The site on this gp53-like domain-containing protein from Enterobacteriaceae poses the problem of gripping a surface made largely of small and polar residues. Its strands and neighbouring loops present glycine, alanine and serine among scattered charged and aromatic groups, and a binder must compensate for the water it strips from each polar atom it covers. The binder here is a nanobody. All structures and binding outcomes are computational estimates, and none has been measured.

Target sequence: MMSGNGYIYIPCIATTGNPVKLMLQRGTVATQKGADAGYALPFAFPYAGLFATGNRGTSGYNAAMNVRIASRTHISIQNWLPSGEGTEDCCFIALGY

Starting nanobody: QVQLVESGGGLVQTGGSLRLSCAASGRIDSDYHIGWFRQAPGKEREFVSSISLRRGIAFYANSVKGRFTISRDNAKNTVYLQMNSLKAEDTAVYYCAAAKLDEDTPLEESEIDYWGQGTQVTVSS

Predicted structure:
Amino acid sequence: MMSGNGYIYIPCIATTGNPVKLMLQRGTVATQKGADAGYALPFAFPYAGLFATGNRGTSGYNAAMNVRIASRTHISIQNWLPSGEGTEDCCFIALGY
Amino acid sequence: QVQLVESGGGLVQTGGSLRLSCAASGRIDSDYHIGWFRQAPGKEREFVSSISLRRGIAFYANSVKGRFTISRDNAKNTVYLQMNSLKAEDTAVYYCAAAKLDEDTPLEESEIDYWGQGTQVTVSS
Repeated sequence: MMSGNGYIYIPCIATTGNPVKLMLQRGTVATQKGADAGYALPFAFPYAGLFATGNRGTSGYNAAMNVRIASRTHISIQNWLPSGEGTEDCCFIALGY
Repeated sequence: QVQLVESGGGLVQTGGSLRLSCAASGRIDSDYHIGWFRQAPGKEREFVSSISLRRGIAFYANSVKGRFTISRDNAKNTVYLQMNSLKAEDTAVYYCAAAKLDEDTPLEESEIDYWGQGTQVTVSS
């Protein structure tokens, strides 16, 4: 059964020529307006996060969200909406191993 | 060698706002995270929020996300917690805390290097 958060492994060859597998995960997180903040990933990467991207996950007006890896356990999202109360959802994908 | 001094606590009505300050004295480098824990009567101390001094990345407990905002002023070695839309369940002693972390992650109570003495926040209806 697939849920809102999830992951898959992708078999790859590292730049060293050795076989590895990448972990691609997805999720949605409520983000703090006007903040550059870290949020827990649904699944910790065993070794490192490499890449993340995402967008605001709610219909209506557009808002920029700068998404990137914070650590093997967290994603950083800068929510460009004006500071204020409440949150806005960010849908994201993250790649790591 | 590092001292954390909190200020800004007090009594406020439900729905009100307070701003806490934590001034750090001594030698704190950019590898430190500074933040806040709180302890309500009869409860365990819990993480509230923290911020990386080097990168300015903030972390929030789910219970305060969207209502509290942490910020830093590295020139003054001070961290601020703006607390809006306060509820009765926010009543607690708030402790400033600092730890040296290798990664941008939330503070963990077991890894705290320095604690402040605490400031009381009371939210009345």

Residues are numbered sequentially along each chain, not by an antibody scheme. In the starting model, CDR2 pairs with a target strand through backbone hydrogen bonds from binder A58 to target D36 and G38. On either side, binder I57 rests on target A37, and binder F59 covers target G38 and H74. In CDR3, E103 meets target S71 and P106 meets target H74. Framework residues extend the interface to target A30, Q32, Y39, E85 and G86. Each round mutates the incumbent, the best nanobody so far, and is judged against it.

Round 1 tests K100R/T105G/P106I, which is predicted to be deleterious. In the incumbent, P106 lies against target H74, T105 only grazes target S71, T73 and H74, and K100 has no lasting partner. The variant cannot be placed reliably on the target. Removing a proline beside a new glycine may loosen CDR3, but the mutations cannot be judged separately, and the starting design is retained.

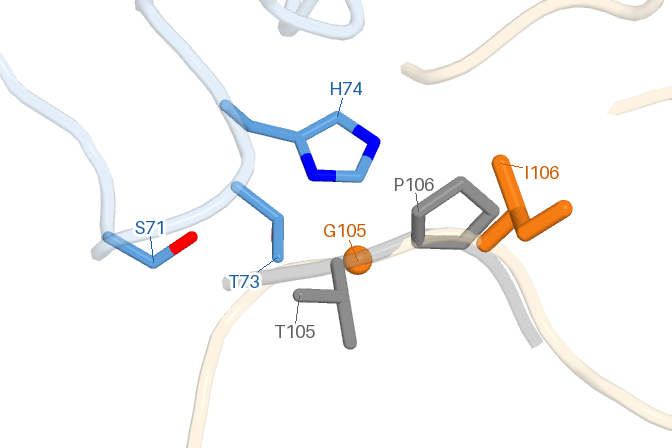
T105G/P106I near target S71, T73 and H74, with old side chains in gray, new ones in orange and target residues in blue. In every panel, a dashed line is a polar contact in that particular model; the text goes by what most predictions agree on, which may be fewer bonds.

In round 2, A58K lowers predicted affinity. The lysine keeps the backbone bond to target G38 but loses alanine's bond to target D36 and its packing on target A37. Elsewhere, binder R55 gains a hydrogen bond to the backbone of target A70, while binder K65 stops packing against target A30. Lysine appears to disturb the strand pairing without forming a compensating salt bridge, and it is not kept.

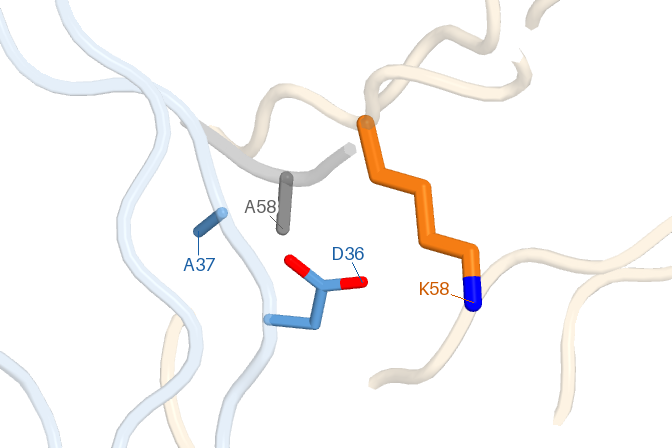
A58K beside target D36 and A37.

Round 3 combines I57R/F59L/E103K and is predicted to be strongly harmful. The original side chains all touch the target, I57 at target A37, F59 at target G38 and H74, and E103 at target S71. No dependable complex emerges for the variant. Losing nonpolar cover on both sides of the paired backbone is a plausible cause, although the charge reversal in CDR3 may also contribute.

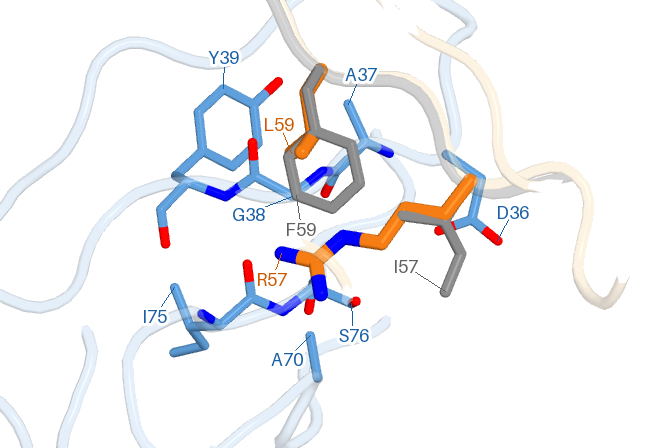
I57R/F59L laid onto the earlier design's pose, near target residues including D36, A37, G38 and S76.

With F59T alone, in round 4, predicted affinity is much lower. The phenyl ring that covers target G38 and H74 gives way to a short polar side chain, and the binding geometry becomes uncertain. Glycine leaves its backbone open to a flat ring, and histidine offers a further surface for aromatic packing. Threonine probably cannot span the two.

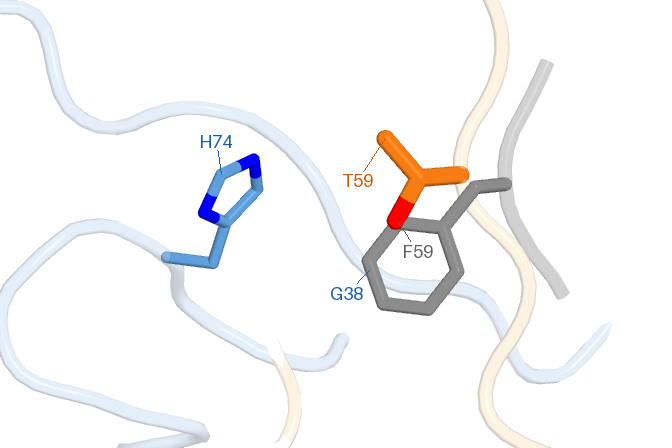
F59T beside target G38 and H74.

Round 5, G56I/F59I, is predicted to be severely deleterious. Binder G56 originally just brushes target D36, and the variant has no trustworthy bound model. Isoleucine at position 59 remains hydrophobic, but its branched shape may be a poor substitute for a ring over target G38 and H74. Added bulk at position 56 could also strain CDR2, so the cause is not isolated.

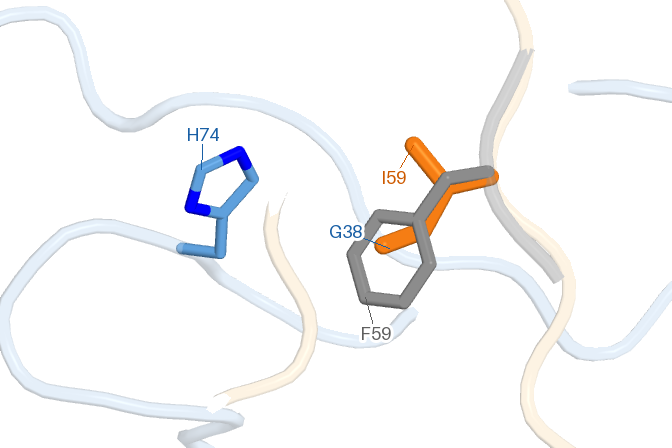
F59I laid onto the earlier design's pose, with target G38 and H74.

The A58T/E103D pair of round 6 is predicted to be neutral. Binder T58 preserves the backbone bonds to target D36 and G38, and trades packing on target A37 for a side-chain hydrogen bond to the backbone of target D36. The shorter binder D103 still reaches target S71. The intact pairing may explain the tolerance, but without a gain the starting design remains the incumbent.

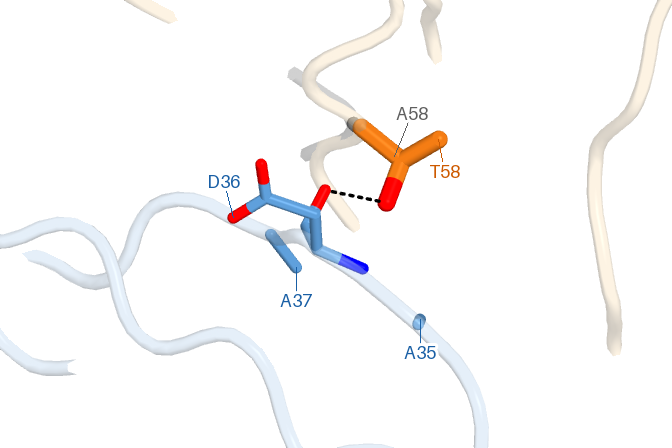
A58T beside target A35, D36 and A37.

Round 7 introduces A58P, and predicted affinity falls sharply. Alanine bonds to target D36 and G38 through its main chain, whereas proline has no amide hydrogen to donate and restricts the backbone's shape. The variant yields no reliable placement, so broken strand pairing is an inference, though a chemically natural one.

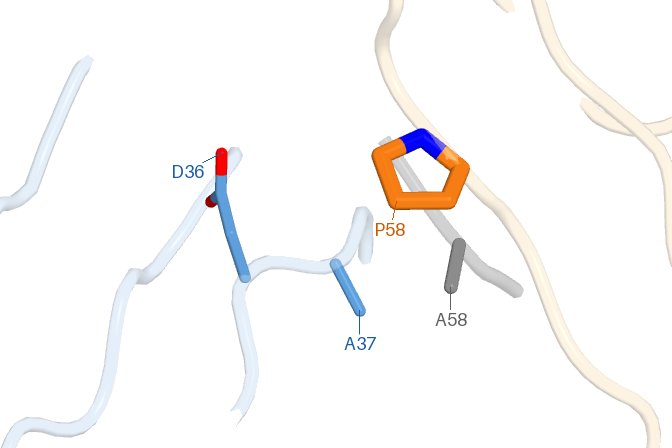
A58P beside target D36 and A37.

T105D, in round 8, is predicted to be harmless but brings no advantage. Where threonine only skims target S71, T73 and H74, aspartate forms hydrogen bonds with each. Binder I57 also gains contact with target S76, while binder K65 loses its packing on target A30. The new bonds may do little more than repay the cost of dehydrating a carboxylate, and the mutation is not carried forward.

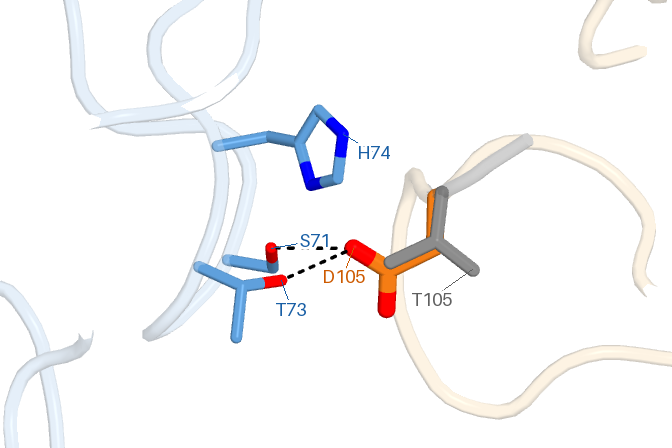
T105D with target S71, T73 and H74.

Round 9 tests A58Q/T105E/E111D, which is predicted to be beneficial. Like alanine, binder Q58 pairs with target D36 and G38 and lies against target A37. Binder E105 makes only glancing contact with target T73 and H74, and position 111 has no persistent partner before or after. Binder Y60 loses its contact with target A37. These contacts do not explain the gain, and no single mutation can be credited. The triple mutant becomes the incumbent.

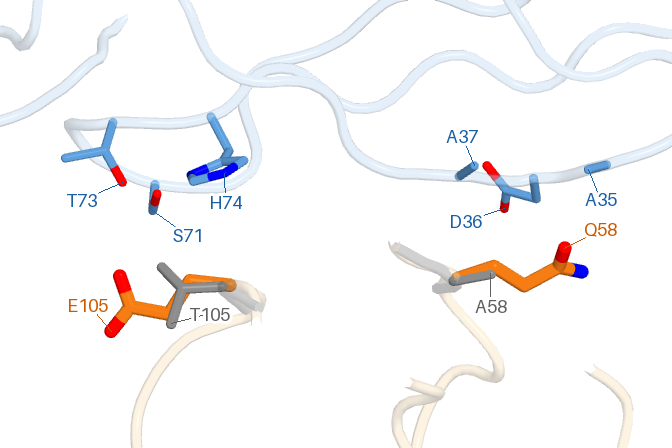
A58Q/T105E with target A35, D36, A37, S71, T73 and H74.

In round 10, R55D/I57F raises predicted affinity. Whereas binder I57 touches only target A37, F57 spreads across target D36, A37, G38 and S76, although binder E103 loses contact with target S71. A broad ring plausibly suits this patch of short side chains. Binder position 55 makes no sustained contact with either residue, but reversing its charge could act at a distance, so the ring cannot take sole credit. Both mutations are carried forward.

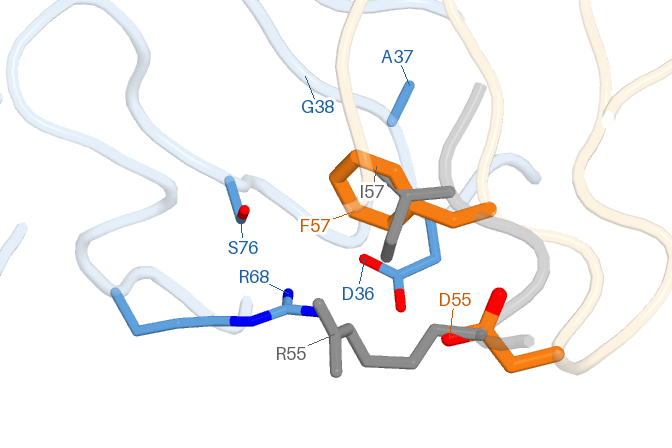
R55D/I57F with target D36, A37, G38, R68 and S76.

Round 11 makes the mutation D102E, and it is predicted to be neutral. Neither acid engages the target steadily, so an extra methylene with the same charge presumably changes little at the interface. The incumbent keeps D102.

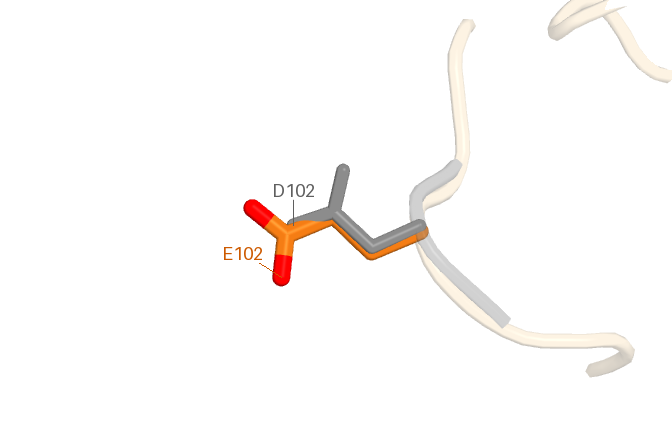
D102E, with no target residue close enough to be drawn.

For Q58L/F59Y in round 12, predicted affinity is far lower. The incumbent uses these positions to pair with target D36 and G38 and to cover target A37, G38 and H74, and the variant finds no convincing arrangement. Tyrosine retains the ring, but its hydroxyl may lack room or a bonding partner. Leucine at position 58 could also be responsible, and the pair is discarded.

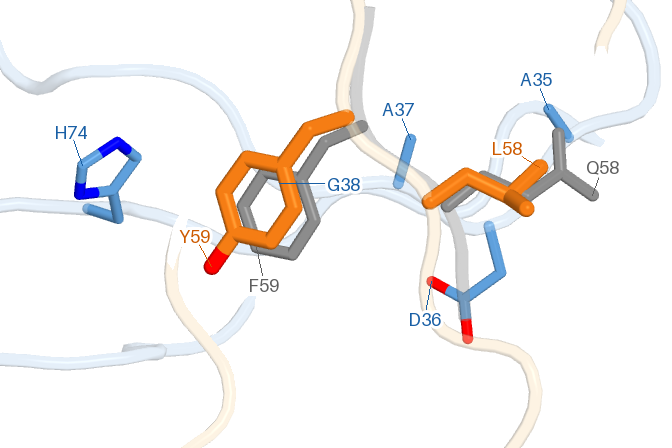
Q58L/F59Y with target A35, D36, A37, G38 and H74.

Round 13, F57I/Q58I/P106S, is predicted to be very harmful. It removes the ring lying across target D36 to G38 and S76, puts a branched hydrophobic residue at the paired position, and replaces the proline against target H74. The new contacts cannot be assigned with confidence. Reduced packing in both loops is a reasonable explanation.

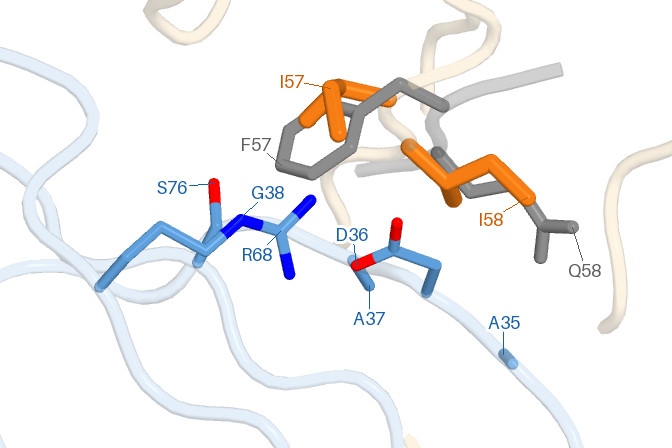
F57I/Q58I with target A35, D36, A37, G38, R68 and S76.

Round 14 changes the same positions with F57I/Q58L/P106I and is predicted to be strongly deleterious. The complex is again too uncertain to interpret. All the replacements are hydrophobic, which suggests that nonpolar character alone does not reproduce the incumbent's fit around target A37 and H74. Which mutation matters most is unresolved.

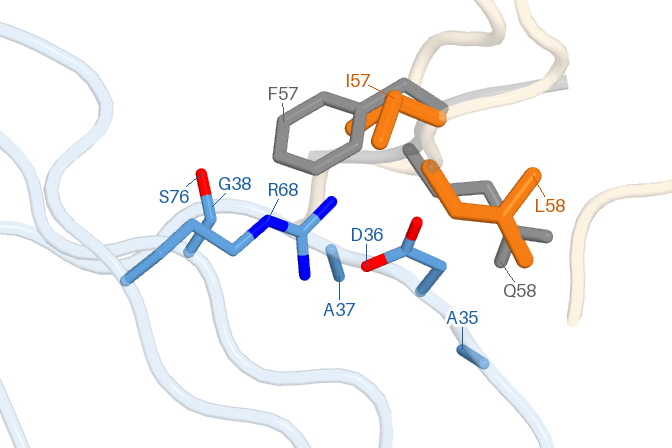
F57I/Q58L laid onto the earlier design's pose, with target A35 to G38, R68 and S76.

In round 15, G56A/F59L/P106L greatly lowers predicted affinity. Binder F59 and P106 both rest on target H74 in the incumbent, while binder G56 lies at the fringe of target D36. The variant has no well-defined bound position. Exchanging both rigid rings for leucines may dismantle the packing around the histidine, though an effect of G56A cannot be excluded. The round 10 design stands.

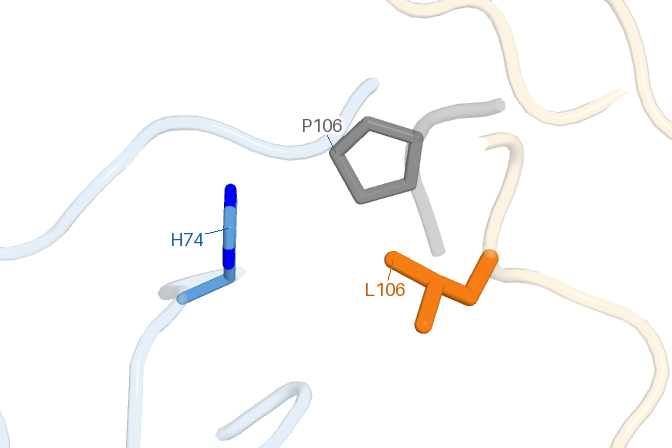
P106L laid onto the earlier design's pose, beside target H74.

Round 16 introduces D104R, which is predicted to be helpful. Binder D104 has no stable target contact, and the new arginine sits near target R68, a meeting of like charges that would ordinarily be unfavorable. However, the neighbouring binder E105 now forms hydrogen bonds with target S71, T73 and H74. The benefit may therefore be indirect, through a CDR3 conformation that seats the glutamate better. Similar bonds from D105 bring no predicted gain in round 8, so they are unlikely to be the whole explanation. The mutation is kept.

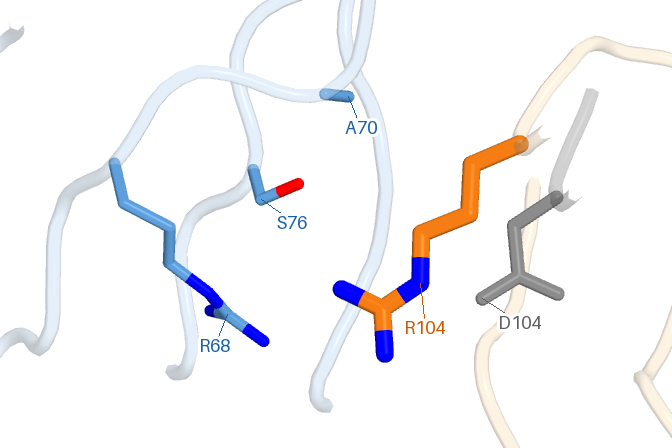
D104R with target R68, A70 and S76.

The best design overall is that of round 16, which carries R55D/I57F/A58Q/D104R/T105E/E111D. Its interface is modelled with confidence, and its predicted affinity is far higher than that of the starting nanobody.

Final nanobody: QVQLVESGGGLVQTGGSLRLSCAASGRIDSDYHIGWFRQAPGKEREFVSSISLRDGFQFYANSVKGRFTISRDNAKNTVYLQMNSLKAEDTAVYYCAAAKLDEREPLEESDIDYWGQGTQVTVSS

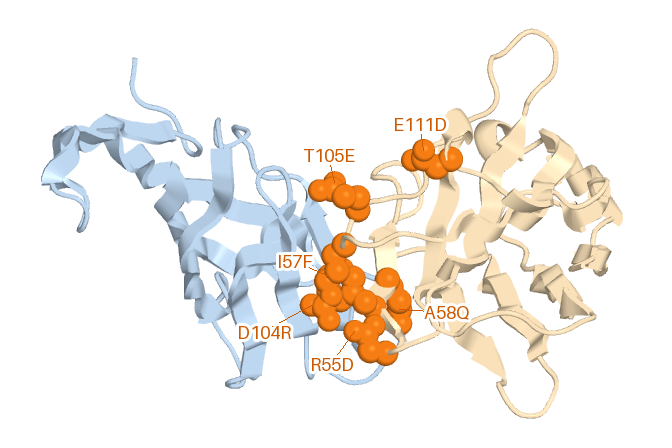
The whole final complex, with the target in pale blue, the binder in pale orange and side chains that differ from the start as orange spheres.

The predictions favor a binder that pairs its CDR2 backbone with target D36 and G38 and flanks that pairing with flat rings. Binder position 58 needs a residue that preserves the backbone bonds, as alanine, threonine and glutamine do, while proline and lysine are best avoided. Phenylalanine at binder position 59 is the clearest side-chain preference, since every variant replacing it fares much worse, although only threonine is tested alone. Phenylalanine at position 57, favored together with D55, broadens the cover toward target S76.

In CDR3, the predictions favor P106 against target H74 and R104 beside an E105 that bonds to target S71, T73 and H74. Binder framework residues Y60, K65, G66, F68, T69, N84 and S85 carry the rest of the interface, around target A30, Q32 and E85, though their tolerance of mutation is untested. The main things to avoid are disturbing the strand pairing and making combinations that exchange the binder's rings at positions 57, 59 and 106 for branched aliphatic or small polar side chains.